# Side-chain replacements in a nanobody against a Vibrio DUF4123 protein

The target is a DUF4123 domain-containing protein from Vibrio scophthalmi: MKNDPAYLLVLDALRVPEAKQICGQESIEYSLLYSNTDWAAQLANSPICIKLSLHDAVHLKWVTEKVWASSGVIFEYENQVERERALGILPRNITIMGEDDRMLFLRFYSPKTLIDLAEHAEQDPIDYLLGHATTIHISPLYWDSCGFERINKTASNRFVEQCLFPTSLIEALMQ

The binder is a 113-residue nanobody that starts as: DVQLVESGGGLVQPGGSLRLSCAASESISSSDVMAWYRQGPGEQRELVAVILPGGQTHYADSVKGRFTISRDNAKNMVYLLMSNLRPEDTAVYYCNRIYRPPWGQGTQVTVSS

Co-folded model of the target and the binder:
């Protein structure tokens, strides 16, 4: 348990508005991504970060239902301690800075974004967005149609504190 | 890496039954999510059944009531019991650990009169 992998489902609650209710009914802990950030005025529109156990009802929905599957991704951590550390830094992914001084609002919890990263990004942008995570997974419902399952950290225990994203990557992510 | 080997496929008449087996080369953790997929001729791979660590299962609408997924963690085995088979169930069936590589080679199921 303490040494088992831990999971965080980052989910667009606007696309799946029933998610918060299900979490409440099932006593599943979640936090709001925008809480205590510059985005707090938009808290009603915030994605949620669900502390996921793989037997949870919301996990089954994410694996099996189309709208849930396209509305979020799962961050995997080596253990619960790393997941707790990650919750403090995950909001940094909301906006990224390019080498050309552009700031991009990033839907990093979208499967499309992960596909674009896998196709275009080098080591530092990948490891920056993973933070403390070892892996980010997209839903198995989309693996065949997307040709893509997950992004792994590029090197064990690597943590990138700051990253300016290459212009070509910013342009790929904007399309 | 854990290798997954599917077996138990074959040719069967409509209405028949088959039991597919998935043998893992190493221990499957009780916390692993296991699933069966299938891919018919010219089709994309479809999730057929999934079993969560706590034993909760889910089935595609097309197979609900006819297929049963189960697991035996002590034997490193996952099963798919298929009954009342139909021609549209014809496919290569794959076992998969959802959050871990790799895919198995698959086992062919053909339902034909």
């Amino acid at each position: 348990m303490k040494n088992d992998p831990a999971y965080l489902l980052v989910l667009d609650a606007l696309r799946v508005p029933e998610a918060k209710q299900i979490c409440g009914q099932e006593s599943i802990e979640y936090s709001l991504l925008y809480s205590n950030t510059d985005w707090a005025a938009q808290l009603a529109n915030s994605p949620i970060c669900i502390k996921l156990s793989l037997h949870d009802a919301v996990h089954l929905k994410w694996v099996t239902e189309k709208v849930w599957a396209s509305s979020g991704v799962i961050f995997e951590y080596e253990n619960q301690v790393e997941r707790e550390r990650a919750l403090g830094i995950l909001p940094r992914n909301i906006t990224i800075m390019g080498e050309d001084d552009r700031m991009l609002f990033l839907r990093f919890y979208s499967p499309k974004t992960l596909i674009d990263l896998a196709e275009h990004a080098e080591q530092d942008p990948i490891d920056y967005l993973l933070g403390h995570a070892t892996t980010i997974h997209i839903s198995p419902l989309y693996w065949d149609s997307c040709g893509f399952e997950r992004i792994n950290k590029t090197a064990s225990n690597r943590f990138v504190e700051q990253c300016l994203f290459p212009t070509s990557l910013i342009e790929a992510l904007m399309q | 890496d854990v290798q997954l080997v599917e077996s138990g496929g074959g040719l069967v008449q409509p209405g028949g039954s088959l039991r597919l087996s998935c043998a893992a080369s190493e221990s499957i953790s009780s916390s692993d999510v296991m699933a069966w997929y299938r891919q018919g001729p010219g089709e994309q791979r479809e999730l057929v059944a999934v079993i969560l660590p706590g034993g909760q299962t889910h089935y595609a609408d097309s197979v609900k009531g006819r297929f049963t997924i189960s697991r035996d963690n002590a034997k490193n085995m996952v099963y798919l019991l298929m009954s009342n088979l139909r021609p549209e169930d014809t496919a290569v069936y794959y076992c998969n650990r959802i959050y871990r590589p790799p895919w198995g080679q698959g086992t062919q199921v053909t339902v034909s009169s």

On the target, the site includes helical residues His59, Leu60, Trp62, Val63 and Thr64, and a second helical group of Pro140, Trp143, Asp144 and Ser145. Strands contribute Tyr7, Ile74, Glu76, His137 and Arg150, and loops add Leu54, His55 and Glu149. Numbering runs sequentially along each chain, not by an antibody scheme.

All structures here are computer predictions, and every outcome is calculated from the modelled interface, not measured. Each step is compared with the parent sequence, the best design up to that point.

## Step 1: L52H/Y99F

The binder's Leu52, in CDR2, rests against target His55 and Leu60. Its Tyr99, in CDR3, contacts target Leu54, His59, Trp62, Ile74 and His137, and hydrogen-bonds to His59. The double replacement ranks far worse, with no reliable placement on the target. A more polar residue at 52 or the missing hydroxyl at 99 could be responsible.

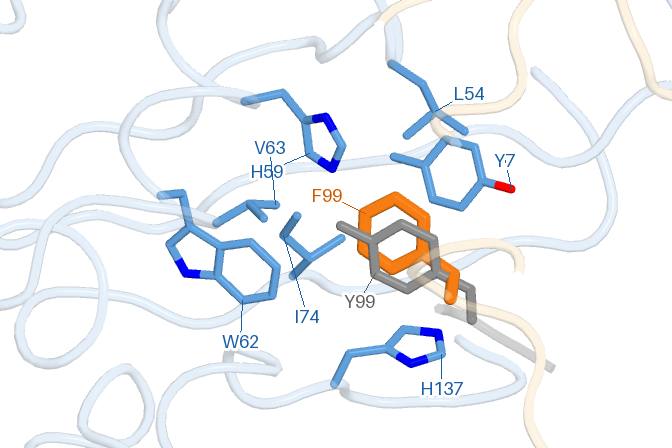
Y99F near target His59, Trp62 and His137, with the old side chain gray, the new one orange and target residues blue, as in all close-ups. These views use one predicted model apiece and draw its polar contacts as dashes; the description keeps to bonds found in a majority of the models.

## Step 2: L52R/P101I

Leu52 is exchanged along with CDR3's Pro101, which only grazes target Arg150. This variant ranks much lower, and its position is uncertain. A long, charged arginine may suit the surface by target Leu60 poorly, though losing proline could also disturb CDR3.

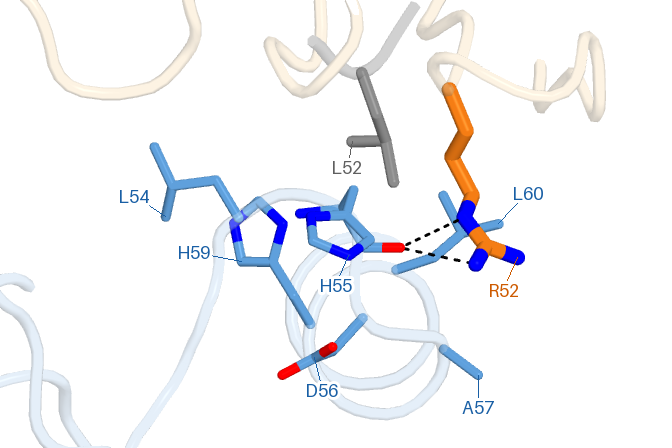
L52R beside target His55, Asp56 and Leu60.

## Step 3: Y99N

Here only Tyr99, the hydrogen-bond partner of target His59, changes. The design ranks far lower and yields no dependable pose. Asparagine can form hydrogen bonds, but it is probably too short to replace the ring's packing or reach the same partner.

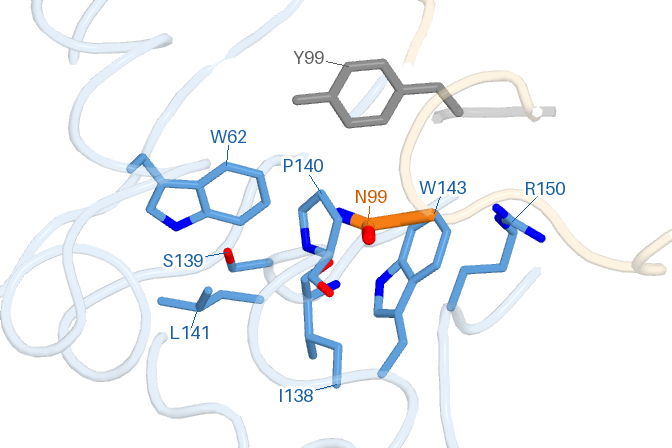
Y99N laid onto the parent's pose, near target Trp62, Pro140 and Trp143.

## Step 4: I98L/Y99F

In CDR3, Ile98 lies against target Pro140 and Trp143 and makes a backbone hydrogen bond to Arg150, while Tyr99 bonds to target His59. Both replacements are conservative, yet the pair ranks much worse. With no trustworthy complex to inspect, this step cannot separate their effects.

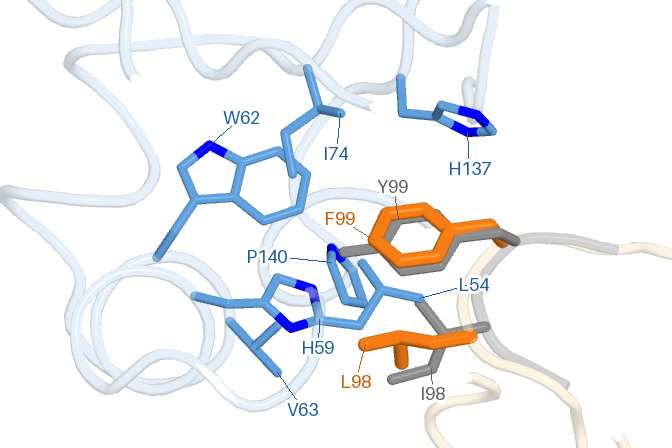
I98L and Y99F with target His59, Trp62, Val63 and Pro140.

## Step 5: L52Y/I98F

Aromatic rings replace Leu52, next to target His55 and Leu60, and Ile98, next to target Pro140 and Trp143. The result ranks far below the parent sequence, without a settled pose. Either ring may be too bulky for its space.

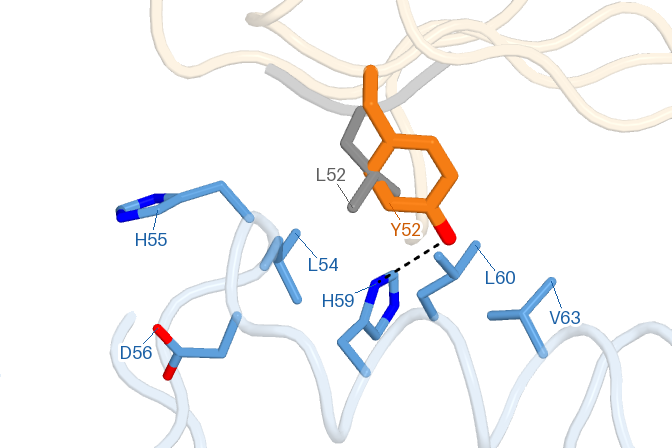
L52Y among target His55, His59, Leu60 and Val63.

## Step 6: L52Y/Y99D

This step alters Leu52's contact with target Leu60 and Tyr99's with target His59 and Trp62. Again the variant ranks far worse and cannot be placed with confidence. Burying aspartate's charge where a ring sat is likely costly, but Tyr52 may contribute too.

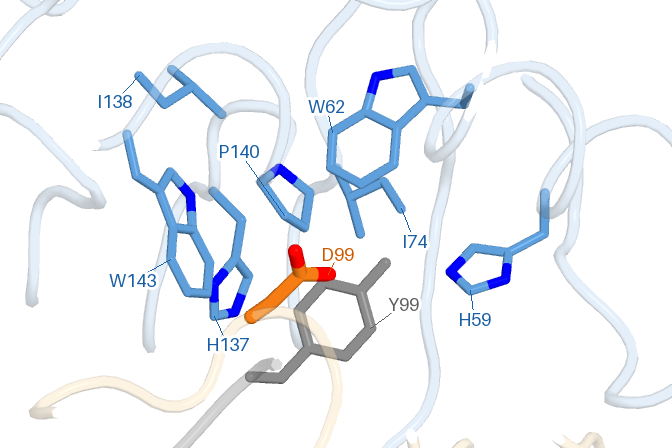
Y99D near target His59, Trp62 and His137.

## Step 7: P53V

Pro53 in CDR2 leans on target Leu54. With valine there, the design ranks much lower. Val53 touches both Leu54 and His55 of the target, while the binder's Leu52 loses His55. Proline's ring may hold the loop in a shape that matters more than an added contact.

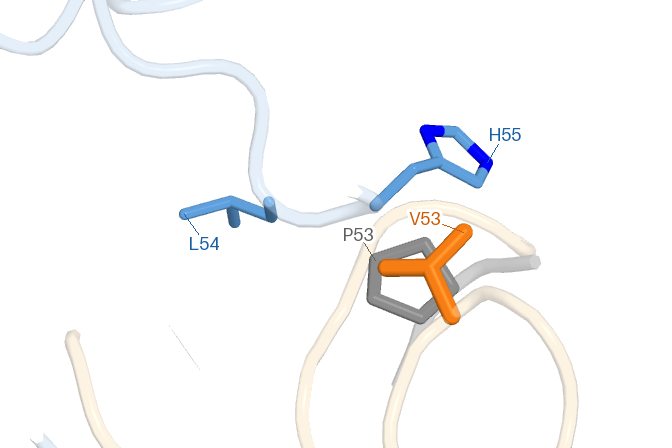
P53V beside target Leu54 and His55.

## Step 8: I98L

Ile98, which sits on target Pro140 and Trp143, now changes by itself. The variant ranks better and becomes the parent sequence. Leu98 keeps both contacts and reaches target Val63, although the backbone bond to Arg150 disappears. The binder's Tyr99 also gains contact with Pro140 and Trp143.

Leucine branches farther from the backbone than isoleucine, which may let both residues settle onto this nonpolar patch. The result also points to Y99F as the problem in step 4.

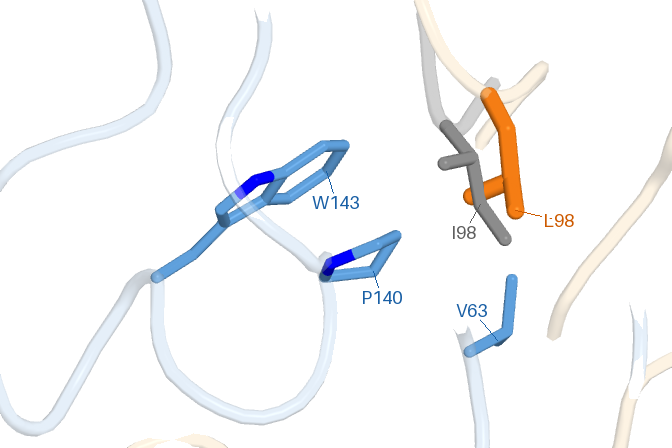
I98L with target Val63, Pro140 and Trp143.

## Step 9: P101G

Pro101 has no persistent target contact in the new parent sequence. Glycine leaves the ranking about level and is not kept. It makes no lasting contact either, and the binder's Arg100 loses its salt bridge to target Glu76, suggesting that this bridge is not decisive alone.

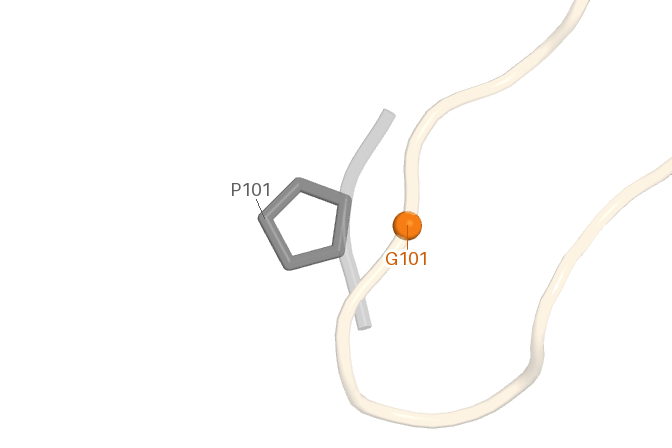
P101G, with no target residue close enough to draw.

## Step 10: H58N/R100Q

CDR2's His58 lies on target Leu60 and Thr64. Arg100 pairs with target Glu76 and hydrogen-bonds to Tyr7. Together the replacements rank worse. Asn58 keeps both contacts and adds a hydrogen bond to Thr64, but Gln100 merely brushes target Arg150, and the binder's Gln56 loses target Leu60. The new bond apparently cannot offset the losses, though neither replacement is tested alone.

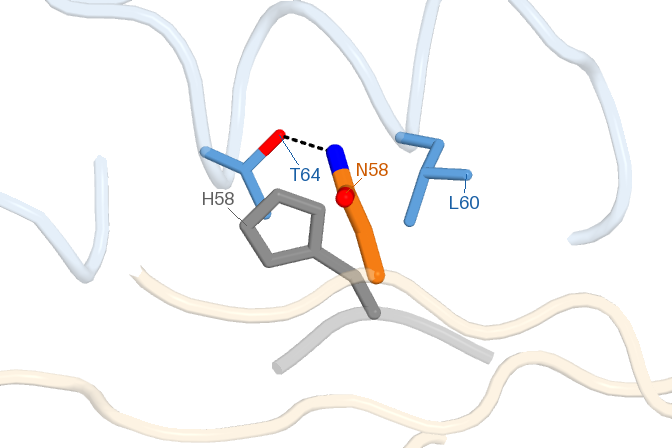
H58N next to target Leu60 and Thr64.

## Step 11: H58F/R100I

The same two residues, His58 by target Thr64 and Arg100 by target Glu76, now become hydrophobic. This design ranks far lower, and no convincing pose emerges. Both sit beside polar target groups, which phenylalanine and isoleucine side chains cannot hydrogen-bond to.

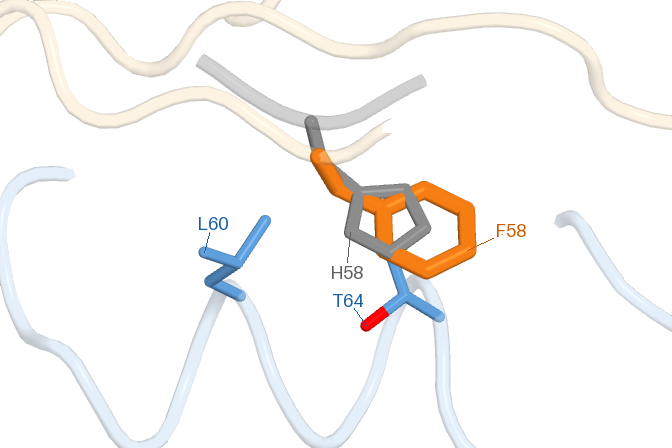
H58F next to target Leu60 and Thr64.

## Step 12: Q56S/Y99F

Gln56 in CDR2 touches target Leu60, while Tyr99 bonds to target His59 and now spans Trp62, Pro140 and Trp143. The pair ranks much worse, with its placement unresolved. Serine may play a part, but a recurring drop with Y99F suggests that the hydroxyl matters.

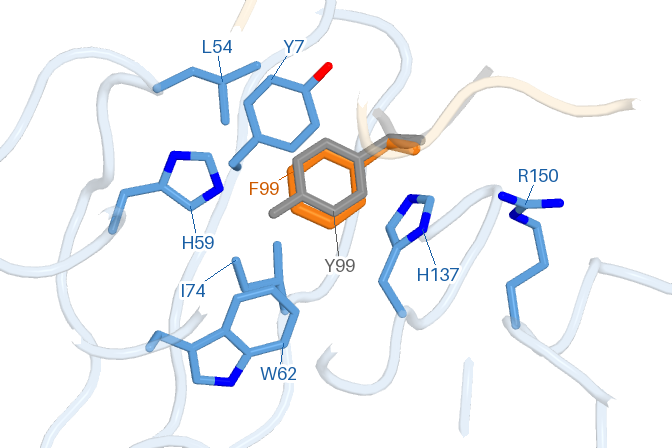
Y99F among target Tyr7, His59, Trp62 and His137.

## Step 13: Q56I

Gln56, against target Leu60, is the only residue replaced. Isoleucine ranks higher and is carried forward. It only lightly touches target His55 and Leu60, so the contacts do not explain the gain. A nonpolar side chain may simply suit the edge of this patch.

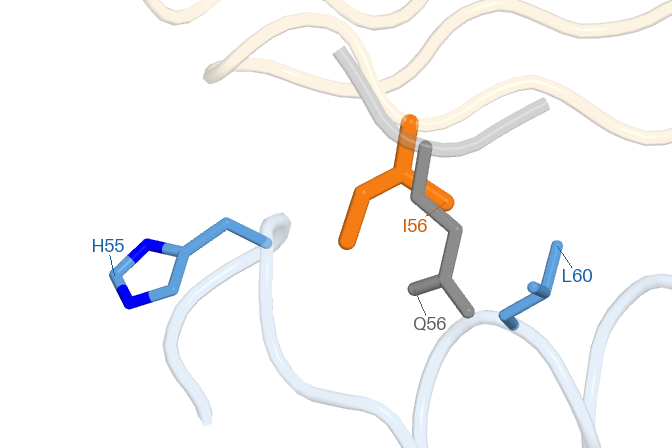
Q56I near target His55 and Leu60.

## Step 14: V33L/P53D

Val33 in CDR1 and Pro53 both rest on target Leu54, and Pro53 also meets His55. Changing both ranks far worse and leaves no credible pose. Aspartate removes the proline ring and brings charge to a hydrophobic neighbor, while the larger Leu33 might crowd it.

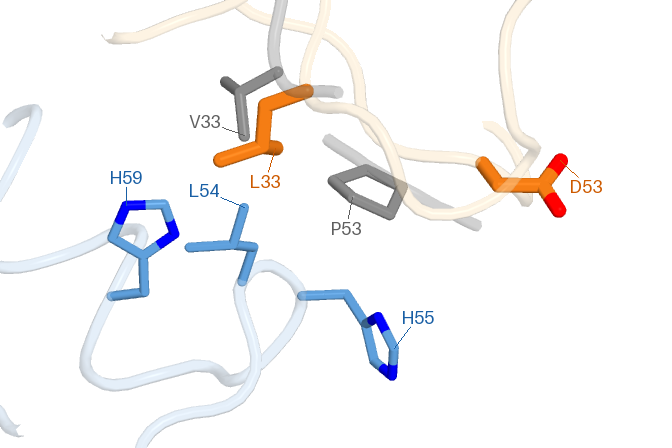
V33L and P53D by target Leu54, His55 and His59.

## Step 15: L52Q

Leu52, on target His55 and Leu60, is now replaced alone. The design ranks much lower. Gln52 retains those contacts and even hydrogen-bonds to the target backbone at Leu54 and Asp56, while the binder's Gln44 loses contact with target Asp144. The new bonds may not repay the cost of stripping water from an amide. Every replacement tried here is more polar than leucine, which could be their shared weakness.

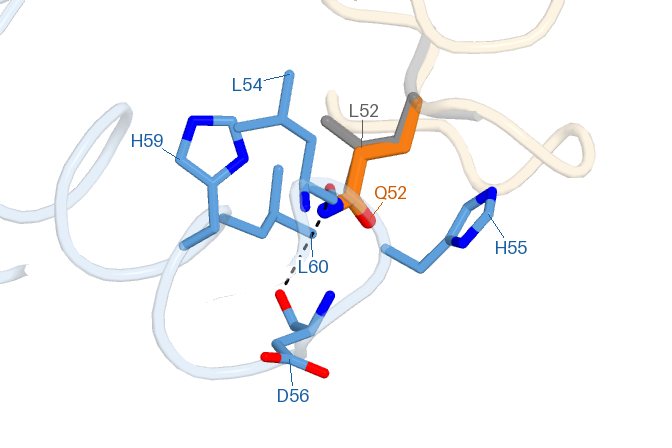
L52Q with target Leu54, His55, Asp56 and Leu60.

## Step 16: S30D/N96R

Ser30 in CDR1 has no stable target contact, and Asn96 in CDR3 just grazes target Trp143. The combination ranks better and becomes the parent sequence. Arg96 lies against Trp143 and forms a salt bridge with target Glu149, though it also approaches the like charge of Arg150. The binder's Tyr99 loses target Leu54, and its Arg100 loses the bond to target Tyr7.

Arginine's long, flat-tipped side chain suits a tryptophan beside an acid. Asp30 still makes no steady contact, but its share of the gain cannot be separated.

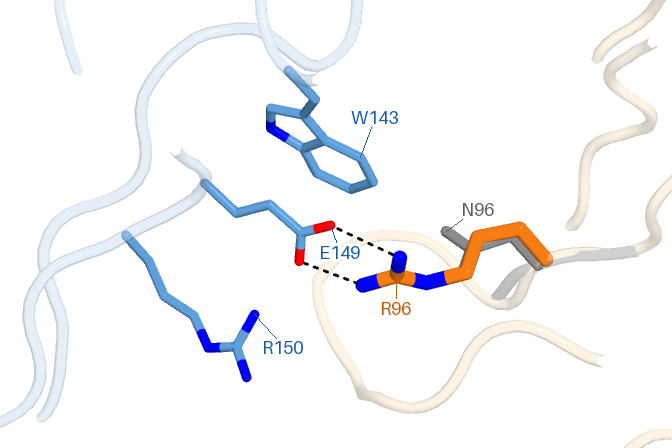
N96R with target Trp143, Glu149 and Arg150.

## Step 17: P101G

In this parent sequence, Pro101 sits against target Arg150. The glycine variant ranks about the same and is set aside. Gly101 hardly reaches Arg150, while the binder's Leu98 picks up target Val63 again, so the small shifts may cancel.

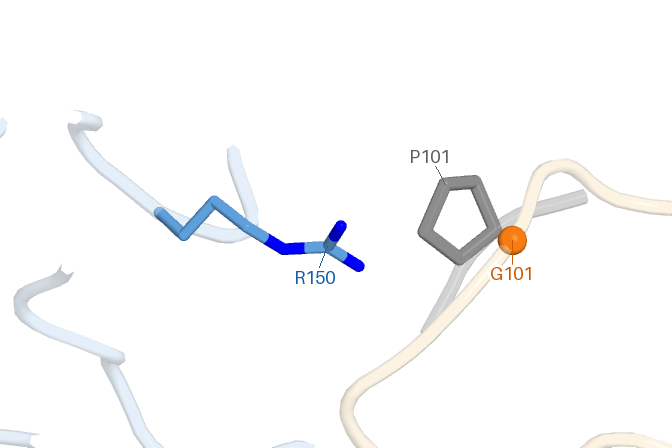
P101G beside target Arg150.

## Step 18: S29T/P101G

CDR1's Ser29, which has no regular target contact, changes along with Pro101, the neighbor of target Arg150. The ranking is essentially unchanged, so the parent sequence stays. Thr29 makes no steady contact and Gly101 only skims Arg150. The binder's Leu98 gains target Val63 as its Tyr99 loses target Trp143, possibly another even trade.

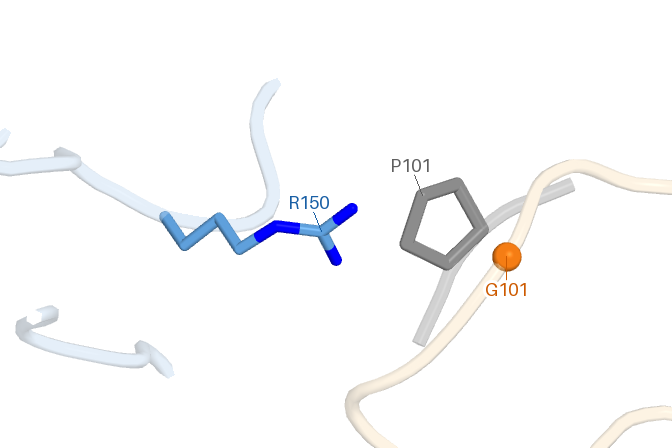
P101G near target Arg150 in the double variant.

## The final design and what the target wants

The best design comes from step 16 and carries S30D/Q56I/N96R/I98L. It ranks far better than the start, with a confidently predicted interface.

Its sequence is: DVQLVESGGGLVQPGGSLRLSCAASESISDSDVMAWYRQGPGEQRELVAVILPGGITHYADSVKGRFTISRDNAKNMVYLLMSNLRPEDTAVYYCRRLYRPPWGQGTQVTVSS

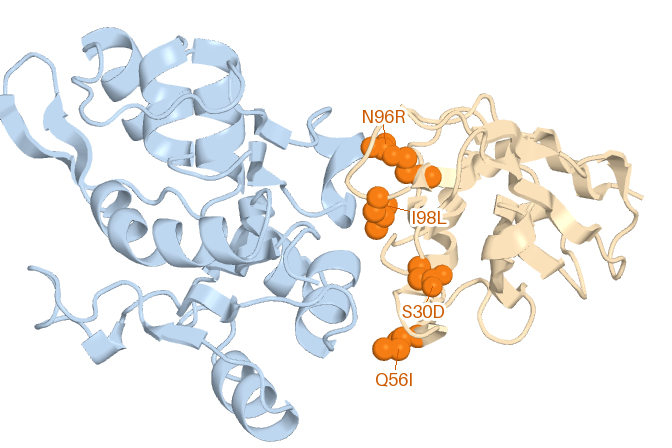
The whole final complex, with the target pale blue, the binder pale orange and side chains that differ from the start as orange spheres.

In CDR3, the predictions favor Tyr99, whose ring covers target Trp62, His137, Pro140 and Trp143 and which hydrogen-bonds to His59. Beside it, Leu98 is preferred to isoleucine on target Pro140 and Trp143. Arg96, tested only with Asp30, and Arg100 supply positive charges for target Glu149 and Glu76. Position 101 tolerates glycine without benefit.

Around target Leu54, His55 and Leu60, the models favor compact nonpolar residues: Val33, Leu52, Pro53 and Ile56, with His58 reaching target Thr64. The framework also contributes, though it was never varied: Gln44 and Arg45 meet target Asp144, and Trp103 meets target Trp143 and Glu149.

The predictions argue against polar or bulky residues at binder position 52, losing Pro53 or Tyr99, and making 58 and 100 hydrophobic together. In these models, an extra hydrogen bond does not by itself make a better design.